Designing a minibinder against an Hpt domain protein from Neglectibacter

This site poses a problem of mixed chemistry. Leucine, phenylalanine and valine side chains offer a greasy surface, but lysines, an asparagine and a histidine lie close by, so a binder must cover the hydrophobic part without stranding the polar groups. Our target is an Hpt domain-containing protein from Neglectibacter, and our binder has 80 residues. Every structure and binding effect here is computed, not measured.

Target sequence: MDLKSCYTAFGGDYEEVLGRLYSEKLVKKFLLKFLEDKSFEAMVQAWKEGNGEEAFRMAHTLKGVCQNLGIARLGASGAKLSDLFRGGTIPPESGAVIAAAEEEYAQTRQAIETYRAETENL

Starting binder: SPEEEKEQLLAAVEAFRNGDASSEQVQKIFTEAIRLFREGLLSKEDIEAVKQFVRENRSRISALQYEMYIETLEEALKEA

Here is the predicted structure of the unmutated complex.
Amino acid sequence: MDLKSCYTAFGGDYEEVLGRLYSEKLVKKFLLKFLEDKSFEAMVQAWKEGNGEEAFRMAHTLKGVCQNLGIARLGASGAKLSDLFRGGTIPPESGAVIAAAEEEYAQTRQAIETYRAETENL
Amino acid sequence: SPEEEKEQLLAAVEAFRNGDASSEQVQKIFTEAIRLFREGLLSKEDIEAVKQFVRENRSRISALQYEMYIETLEEALKEA
């Protein structure tokens, strides 16, 4: 799997991120570092705890990171969750949006992990 | 216009000198700076000013975003 195919697998925009991060070297580096980013897990945990202010902060961070890295599908869910949690609210529909985002996040991580494993063997 | 976009970028850099930018503003300034620099519209000095702006607004963005923005701006300076 090459870097462009990795982006296709998680519903991203490779050409957009290449223009934003200047070089493929930096796109690769920071896409791999996304595996260390905990904003999604922290957002879900805050949501489970009923902590709308923290859920908002983590959704907002997730949105920004995804936008920077061209992770468009998950980023769209992050933006929707950021809007839902704004002001510290947790509307009833949040659970359905979170469930969809969990699937998108798993797909994103799996694509990046596959790319990393193949890159480490070359 | 490209000239208007450059003026808007540099004005925003000045307006948020004291670290008062939102995370969205930091992201927007970074994105526009890289685009305009690649188009030949910004000087190396302009990119240094954007890099300083990102440092001054470090607390407004995640650690990952900070590292990403700084390293991308440094790569731009190196390639120019």
């Amino acid at each position: 799997m090459d870097l462009k195919s990795c982006y296709t697998a998680f519903g991203g925009d490779y050409e957009e991120v290449l223009g934003r991060l200047y070089s493929e070297k930096l796109v690769k580096k920071f896409l791999l570092k996304f595996l260390e980013d905990k904003s999604f897990e922290a957002m879900v945990q805050a949501w489970k705890e009923g902590n709308g202010e923290e859920a908002f902060r983590m959704a907002h961070t997730l949105k920004g990171v995804c936008q920077n890295l061209g992770i468009a599908r998950l980023g769209a869910s992050g933006a929707k969750l950021s809007d839902l949690f704004r002001g510290g609210t947790i509307p009833p529909e949040s659970g359905a949006v979170i469930a969809a985002a969990e699937e998108e996040y798993a797909q994103t991580r799996q694509a990046i992990e596959t790319y990393r494993a193949e890159t480490e063997n070359l | 216009s490209p000239e208007e976009e450059k003026e808007q970028l540099l004005a925003a850099v000045e307006a948020f000198r004291n670290g008062d930018a939102s995370s969205e503003q930091v992201q927007k300034i970074f994105t526009e700076a890289i685009r305009l620099f690649r188009e030949g519209l910004l000087s190396k000095e302009d990119i240094e000013a954007v890099k300083q702006f990102v440092r001054e607004n470090r607390s407004r963005i995640s650690a990952l975003q900070y590292e990403m923005y700084i390293e991308t701006l440094e790569e731009a300076l190196k390639e120019a």

The binder meets the target with helices 2 and 4. Each round makes replacements in the parent sequence, the best design so far, and is judged against it.

Round 1. Thr72 to Gln, in helix 4, scores below the parent sequence. Threonine rests against the target's Leu21 and Leu26. Glutamine keeps Leu21 and hydrogen-bonds to target Asn68, but leaves Leu26, and the binder's Leu64 and Met68 lose hydrophobic contacts too. A longer polar side chain seems a poor fit beside these leucines, and Thr72 stays.

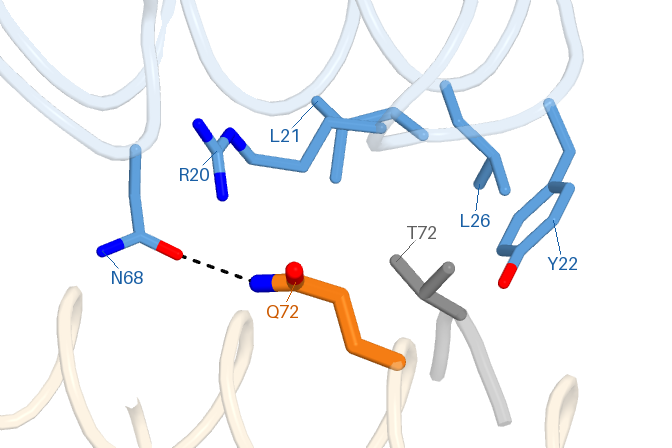
Thr72 to Gln near target Leu21, Leu26 and Asn68, with the old side chain gray, the new one orange and the target's residues blue. Throughout, dashed lines are the polar contacts of just the one model drawn; the description keeps to bonds found in a majority of the models.

Round 2. Gln27 to Glu, Phe30 to Ile, Glu71 to Gly and Ala76 to Val together rank far lower. Glu27 gains a salt bridge to target Arg20, and Val76 still meets target Tyr22. However, Ile30 no longer reaches the target's Leu21, and Gly71 gives up the salt bridge to its Lys29. Either loss could matter, and all four replacements are dropped.

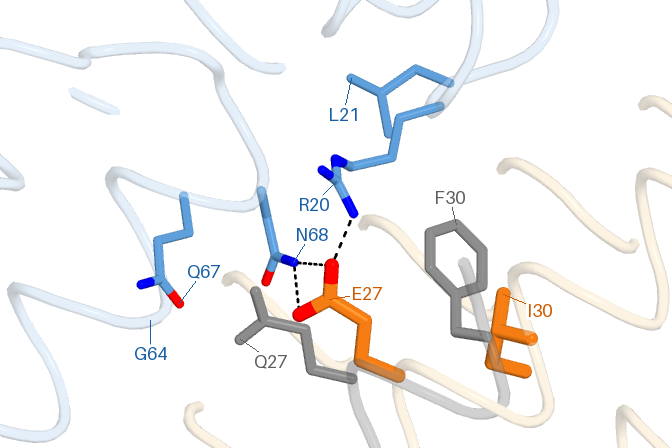
Gln27 to Glu and Phe30 to Ile, with target Arg20, Leu21, Gln67 and Asn68.

Round 3. Glu24 to Asp, Leu64 to Phe, Gln65 to Asn and Met68 to Leu are jointly predicted to be helpful. In helix 4, Phe64 keeps the target's Phe30, Lys33 and Val65 while trading its Asp37 for Phe34 and Leu69, plausibly a better hydrophobic fit. Asn65 adds a hydrogen bond to target Asn68, Asp24 retains the one to target His60, and Leu68 keeps methionine's partners except target Leu69. No single replacement can claim the gain, and all four enter the parent sequence.

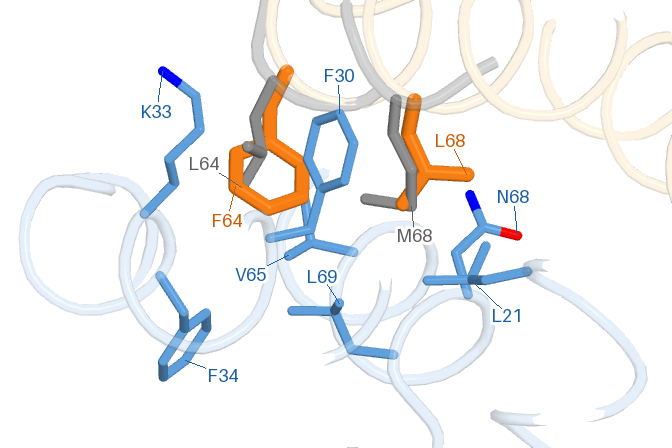
Leu64 to Phe and Met68 to Leu, with target Leu21, Phe30, Phe34, Val65 and Leu69.

Round 4. Ile34 to Val, in helix 2, is predicted to be harmless. Isoleucine lies against target Tyr22, which the shorter valine only grazes, so this contact appears to contribute little. With nothing gained, Ile34 remains.

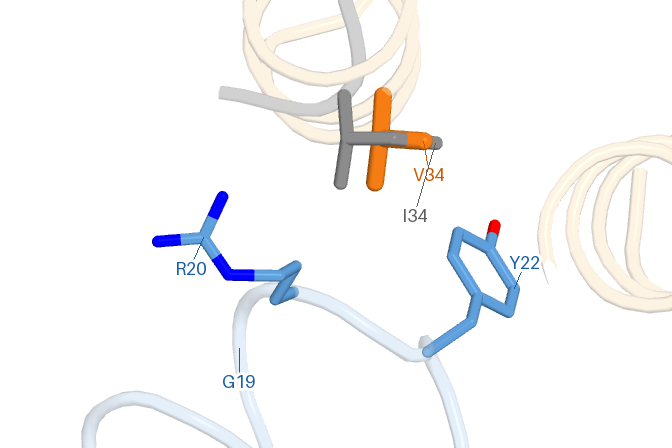
Ile34 to Val beside target Gly19, Arg20 and Tyr22.

Round 5. Asn65 to His scores far below the parent sequence. Histidine still contacts the target's Val65 and hydrogen-bonds to its Asn68. Around it, though, the binder's Gln27 and Tyr69 lose contacts with that asparagine, and Phe64 loses target Phe34. The rigid ring may crowd its neighbors, and we keep Asn65.

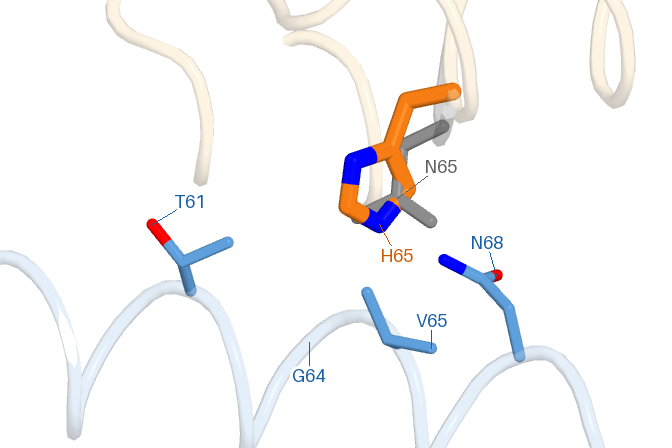
Asn65 to His near target Thr61, Gly64, Val65 and Asn68.

Round 6. Phe64 to Gly is predicted to be harmful. The ring's broad contact shrinks to a faint touch on target Phe30, and binder Asn65 slips off target Val65. Glycine leaves this hydrophobic patch uncovered and also tends to loosen helices, so both effects may contribute. Phe64 stays.

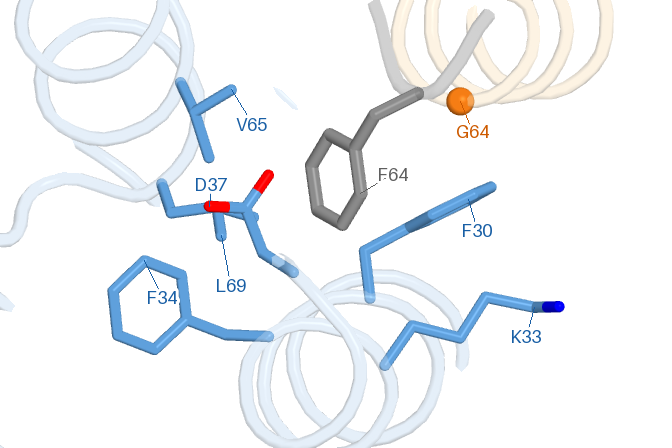
Phe64 to Gly, facing target Phe30, Lys33, Phe34, Val65 and Leu69.

Round 7. Arg38 to Tyr, in helix 2, ranks higher and is carried forward. Arginine lies against the target's Gly19 and Tyr22, whereas tyrosine meets only Tyr22, perhaps with a better ring-to-ring fit. Elsewhere, binder Ser23 regains target His60, and binder Phe30 and Thr72 settle onto target Leu21 and Leu26, while Ala76 and Glu79 leave the target's tyrosine. The benefit may come partly from this reseating.

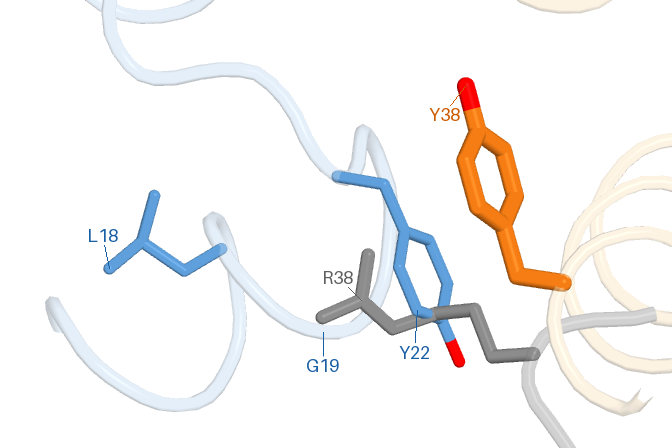
Arg38 to Tyr beside target Leu18, Gly19 and Tyr22.

Round 8. Ile34 to Met scores level with the parent sequence. The flexible methionine leans on target Tyr22 just as isoleucine does, with no new partner to show for its length. Ile34 is retained.

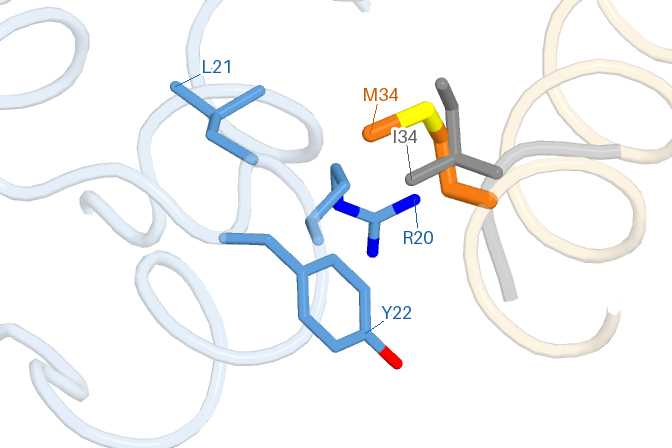
Ile34 to Met near target Arg20, Leu21 and Tyr22.

Round 9. With Thr31 to Ala, in helix 2, the ranking is essentially unchanged. Alanine lacks the hydroxyl that hydrogen-bonds to target Arg20, but water can probably satisfy the arginine about as well. The parent sequence keeps Thr31.

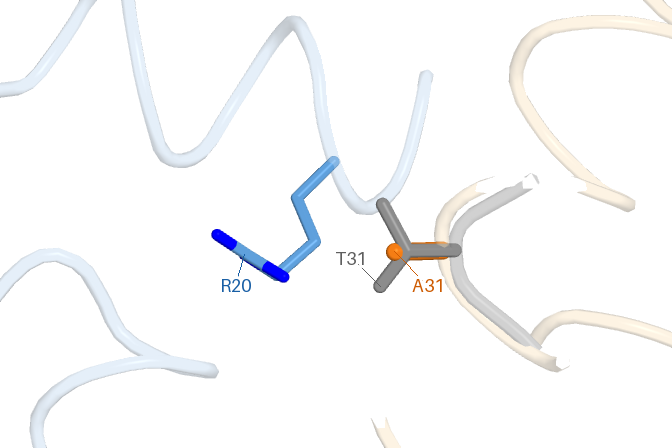
Thr31 to Ala opposite target Arg20.

Round 10. Glu75 to Asn, in helix 4, is predicted to be harmless. Both side chains touch target Leu26, so the charge seems dispensable. Binder Ser23 and Phe30 lose their contacts with target His60 and Leu21 at no evident cost, and Glu75 stays.

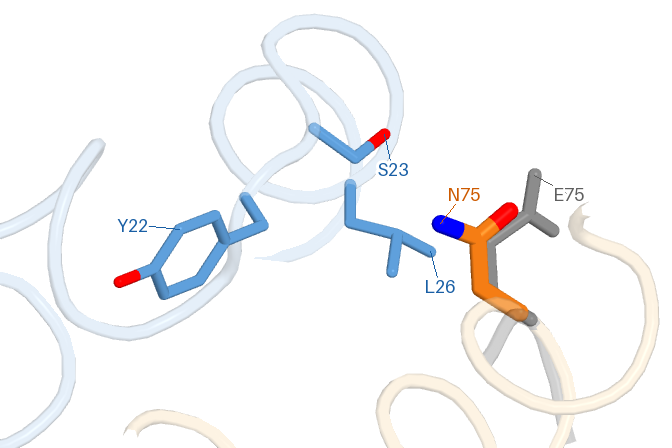
Glu75 to Asn near target Tyr22, Ser23 and Leu26.

Round 11. Ile34 to Leu ranks neither higher nor lower and is not adopted. Leucine preserves the contact with target Tyr22. Taken with valine and methionine, it suggests that this position is indifferent to the exact shape of a nonpolar side chain.

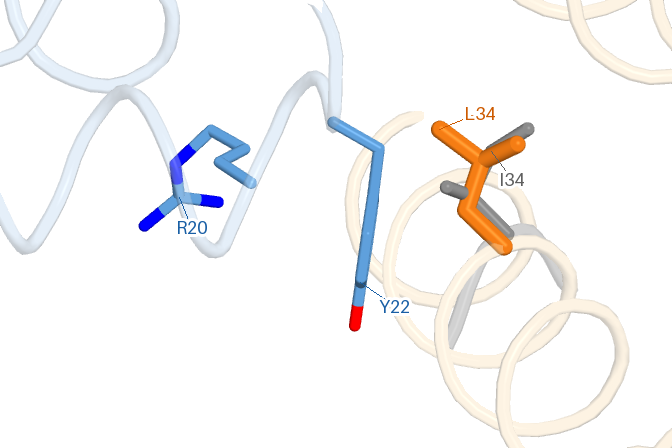
Ile34 to Leu beside target Arg20 and Tyr22.

Round 12. Arg35 to Val, Tyr38 to His, Phe64 to Tyr and Tyr69 to Leu score far below the parent sequence and are discarded. Position 35 remains marginal, and His38 still meets target Tyr22. Tyr64 hydrogen-bonds to the backbone of the target's Phe30 but loses its Phe34 and Leu69, while Leu69 in the binder cannot reproduce tyrosine's hydrogen bond to target Asn68. A hydroxyl added to a greasy patch and one removed from a polar site are both plausible culprits.

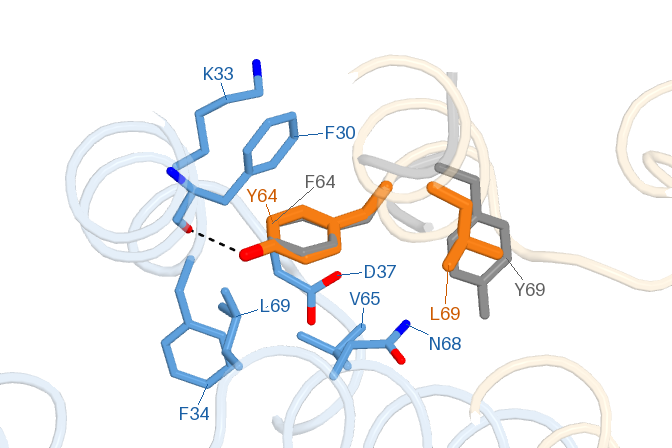
Phe64 to Tyr and Tyr69 to Leu, with target Phe30, Phe34, Asn68 and Leu69.

Round 13. Arg35 to Lys, Tyr38 to Asn, Ser62 to Arg and Asn65 to His are predicted to be very harmful together. Lys35 finds no steady partner, Asn38 hydrogen-bonds to target Gly19 and Tyr22, and Arg62, in a loop, reaches target Thr61. His65, however, only brushes the target's Val65 and Asn68, and binder Gln27 loses its bond to the latter. Histidine alone was costly in round 5, making it the leading suspect. None is kept.

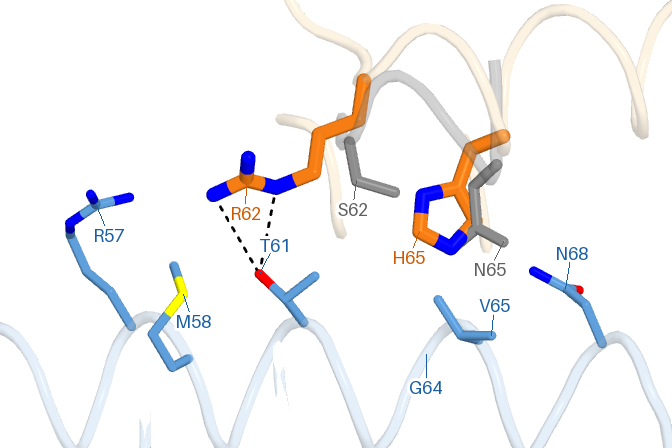
Asn65 to His and Ser62 to Arg, with target Thr61, Gly64, Val65 and Asn68.

Round 14. Thr31 to Ile, Tyr38 to Arg, Glu71 to Leu and Glu75 to Gln rank lower, so the parent sequence stands. Ile31 loses the hydrogen bond to target Arg20, and Gln75 adds contact with target Tyr22. Leu71 cannot pair with the charge on target Lys29, although binder Glu67 steps in. Restoring Arg38 reverses round 7, including its gains at the target's His60, Leu21 and Leu26, and may explain much of the decline.

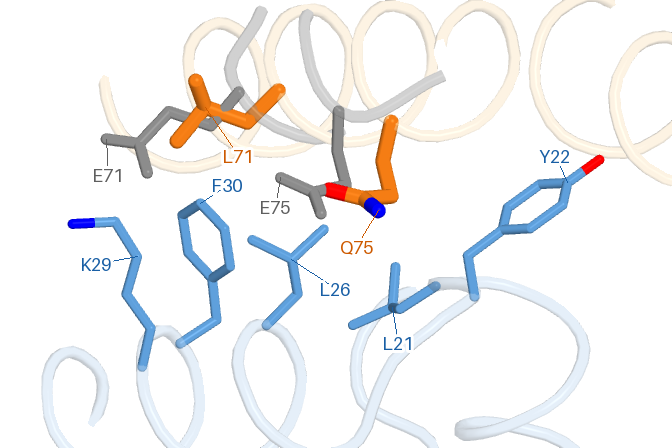
Glu71 to Leu and Glu75 to Gln, with target Tyr22, Leu26, Lys29 and Phe30.

Round 15. Ser23 to Ile, Gln27 to Arg, Arg35 to Met and Tyr38 to Phe, all in helix 2, score far lower and are set aside. Phe38 keeps target Tyr22, but the other new side chains make no lasting contact. Hydrogen bonds to the target's His60 and Asn68 vanish with Ser23 and Gln27, as does the one from Thr31 to target Arg20. Their combined loss may release this helix.

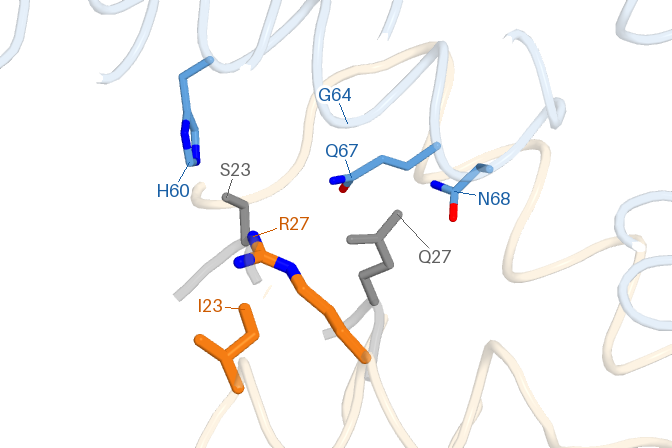
Gln27 to Arg and Ser23 to Ile near target His60, Gln67 and Asn68.

Round 16. Ala12 to Gly, Ser59 to Asp, Asn65 to Glu and Glu67 to Asp rank about even with the parent sequence, which is retained. Positions 12 and 59 make no steady target contact. Glu65 and Asp67 still touch the target's Val65 and Phe30, respectively, but lose the hydrogen bond to its Asn68 and the salt bridge to its Lys33. Neither link appears essential, which suggests that histidine's trouble at position 65 lies in its shape.

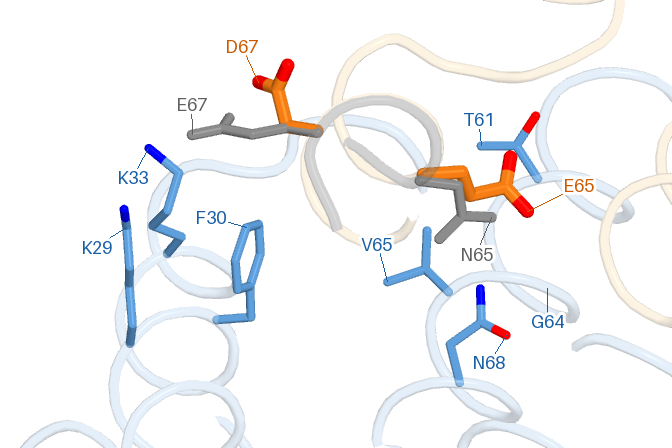
Asn65 to Glu and Glu67 to Asp, with target Phe30, Lys33, Val65 and Asn68.

The best design overall comes from round 7 and carries Glu24 to Asp, Arg38 to Tyr, Leu64 to Phe, Gln65 to Asn and Met68 to Leu. It ranks higher than the start, with a confidently predicted interface.

Final binder: SPEEEKEQLLAAVEAFRNGDASSDQVQKIFTEAIRLFYEGLLSKEDIEAVKQFVRENRSRISAFNYELYIETLEEALKEA

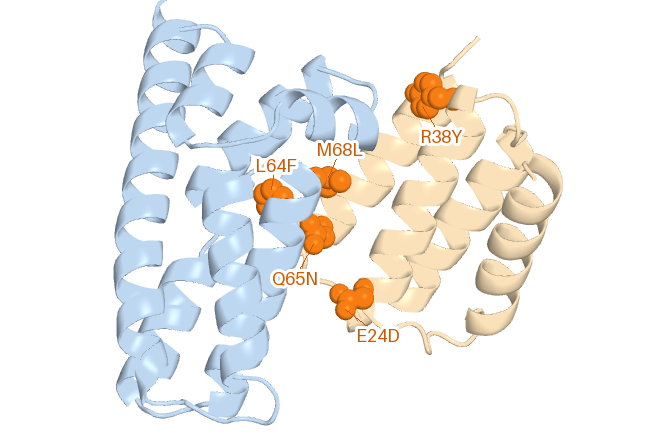
The final complex, with the target pale blue, the binder pale orange and side chains that differ from the start as orange spheres.

So what does this target want? The predictions favor a hydrophobic center on binder helix 4: a large nonpolar ring at 64 against the target's Phe30, Phe34, Val65 and Leu69, with Leu68 and a compact Thr72 covering its Leu21 and Leu26. On helix 2, they prefer tyrosine to arginine at 38, against target Tyr22.

Around that center, they favor keeping Gln27 and Tyr69 as polar partners for target Asn68, Ser23 and Asp24 for target His60, and Glu71 for target Lys29, though this evidence comes from grouped replacements. Binder positions 31, 34 and 75 tolerate the modest changes tried singly. The replacements to avoid, by these predictions, are histidine at 65, glycine at 64 and glutamine at 72, and a new hydrogen bond is a poor reason to give up hydrophobic packing.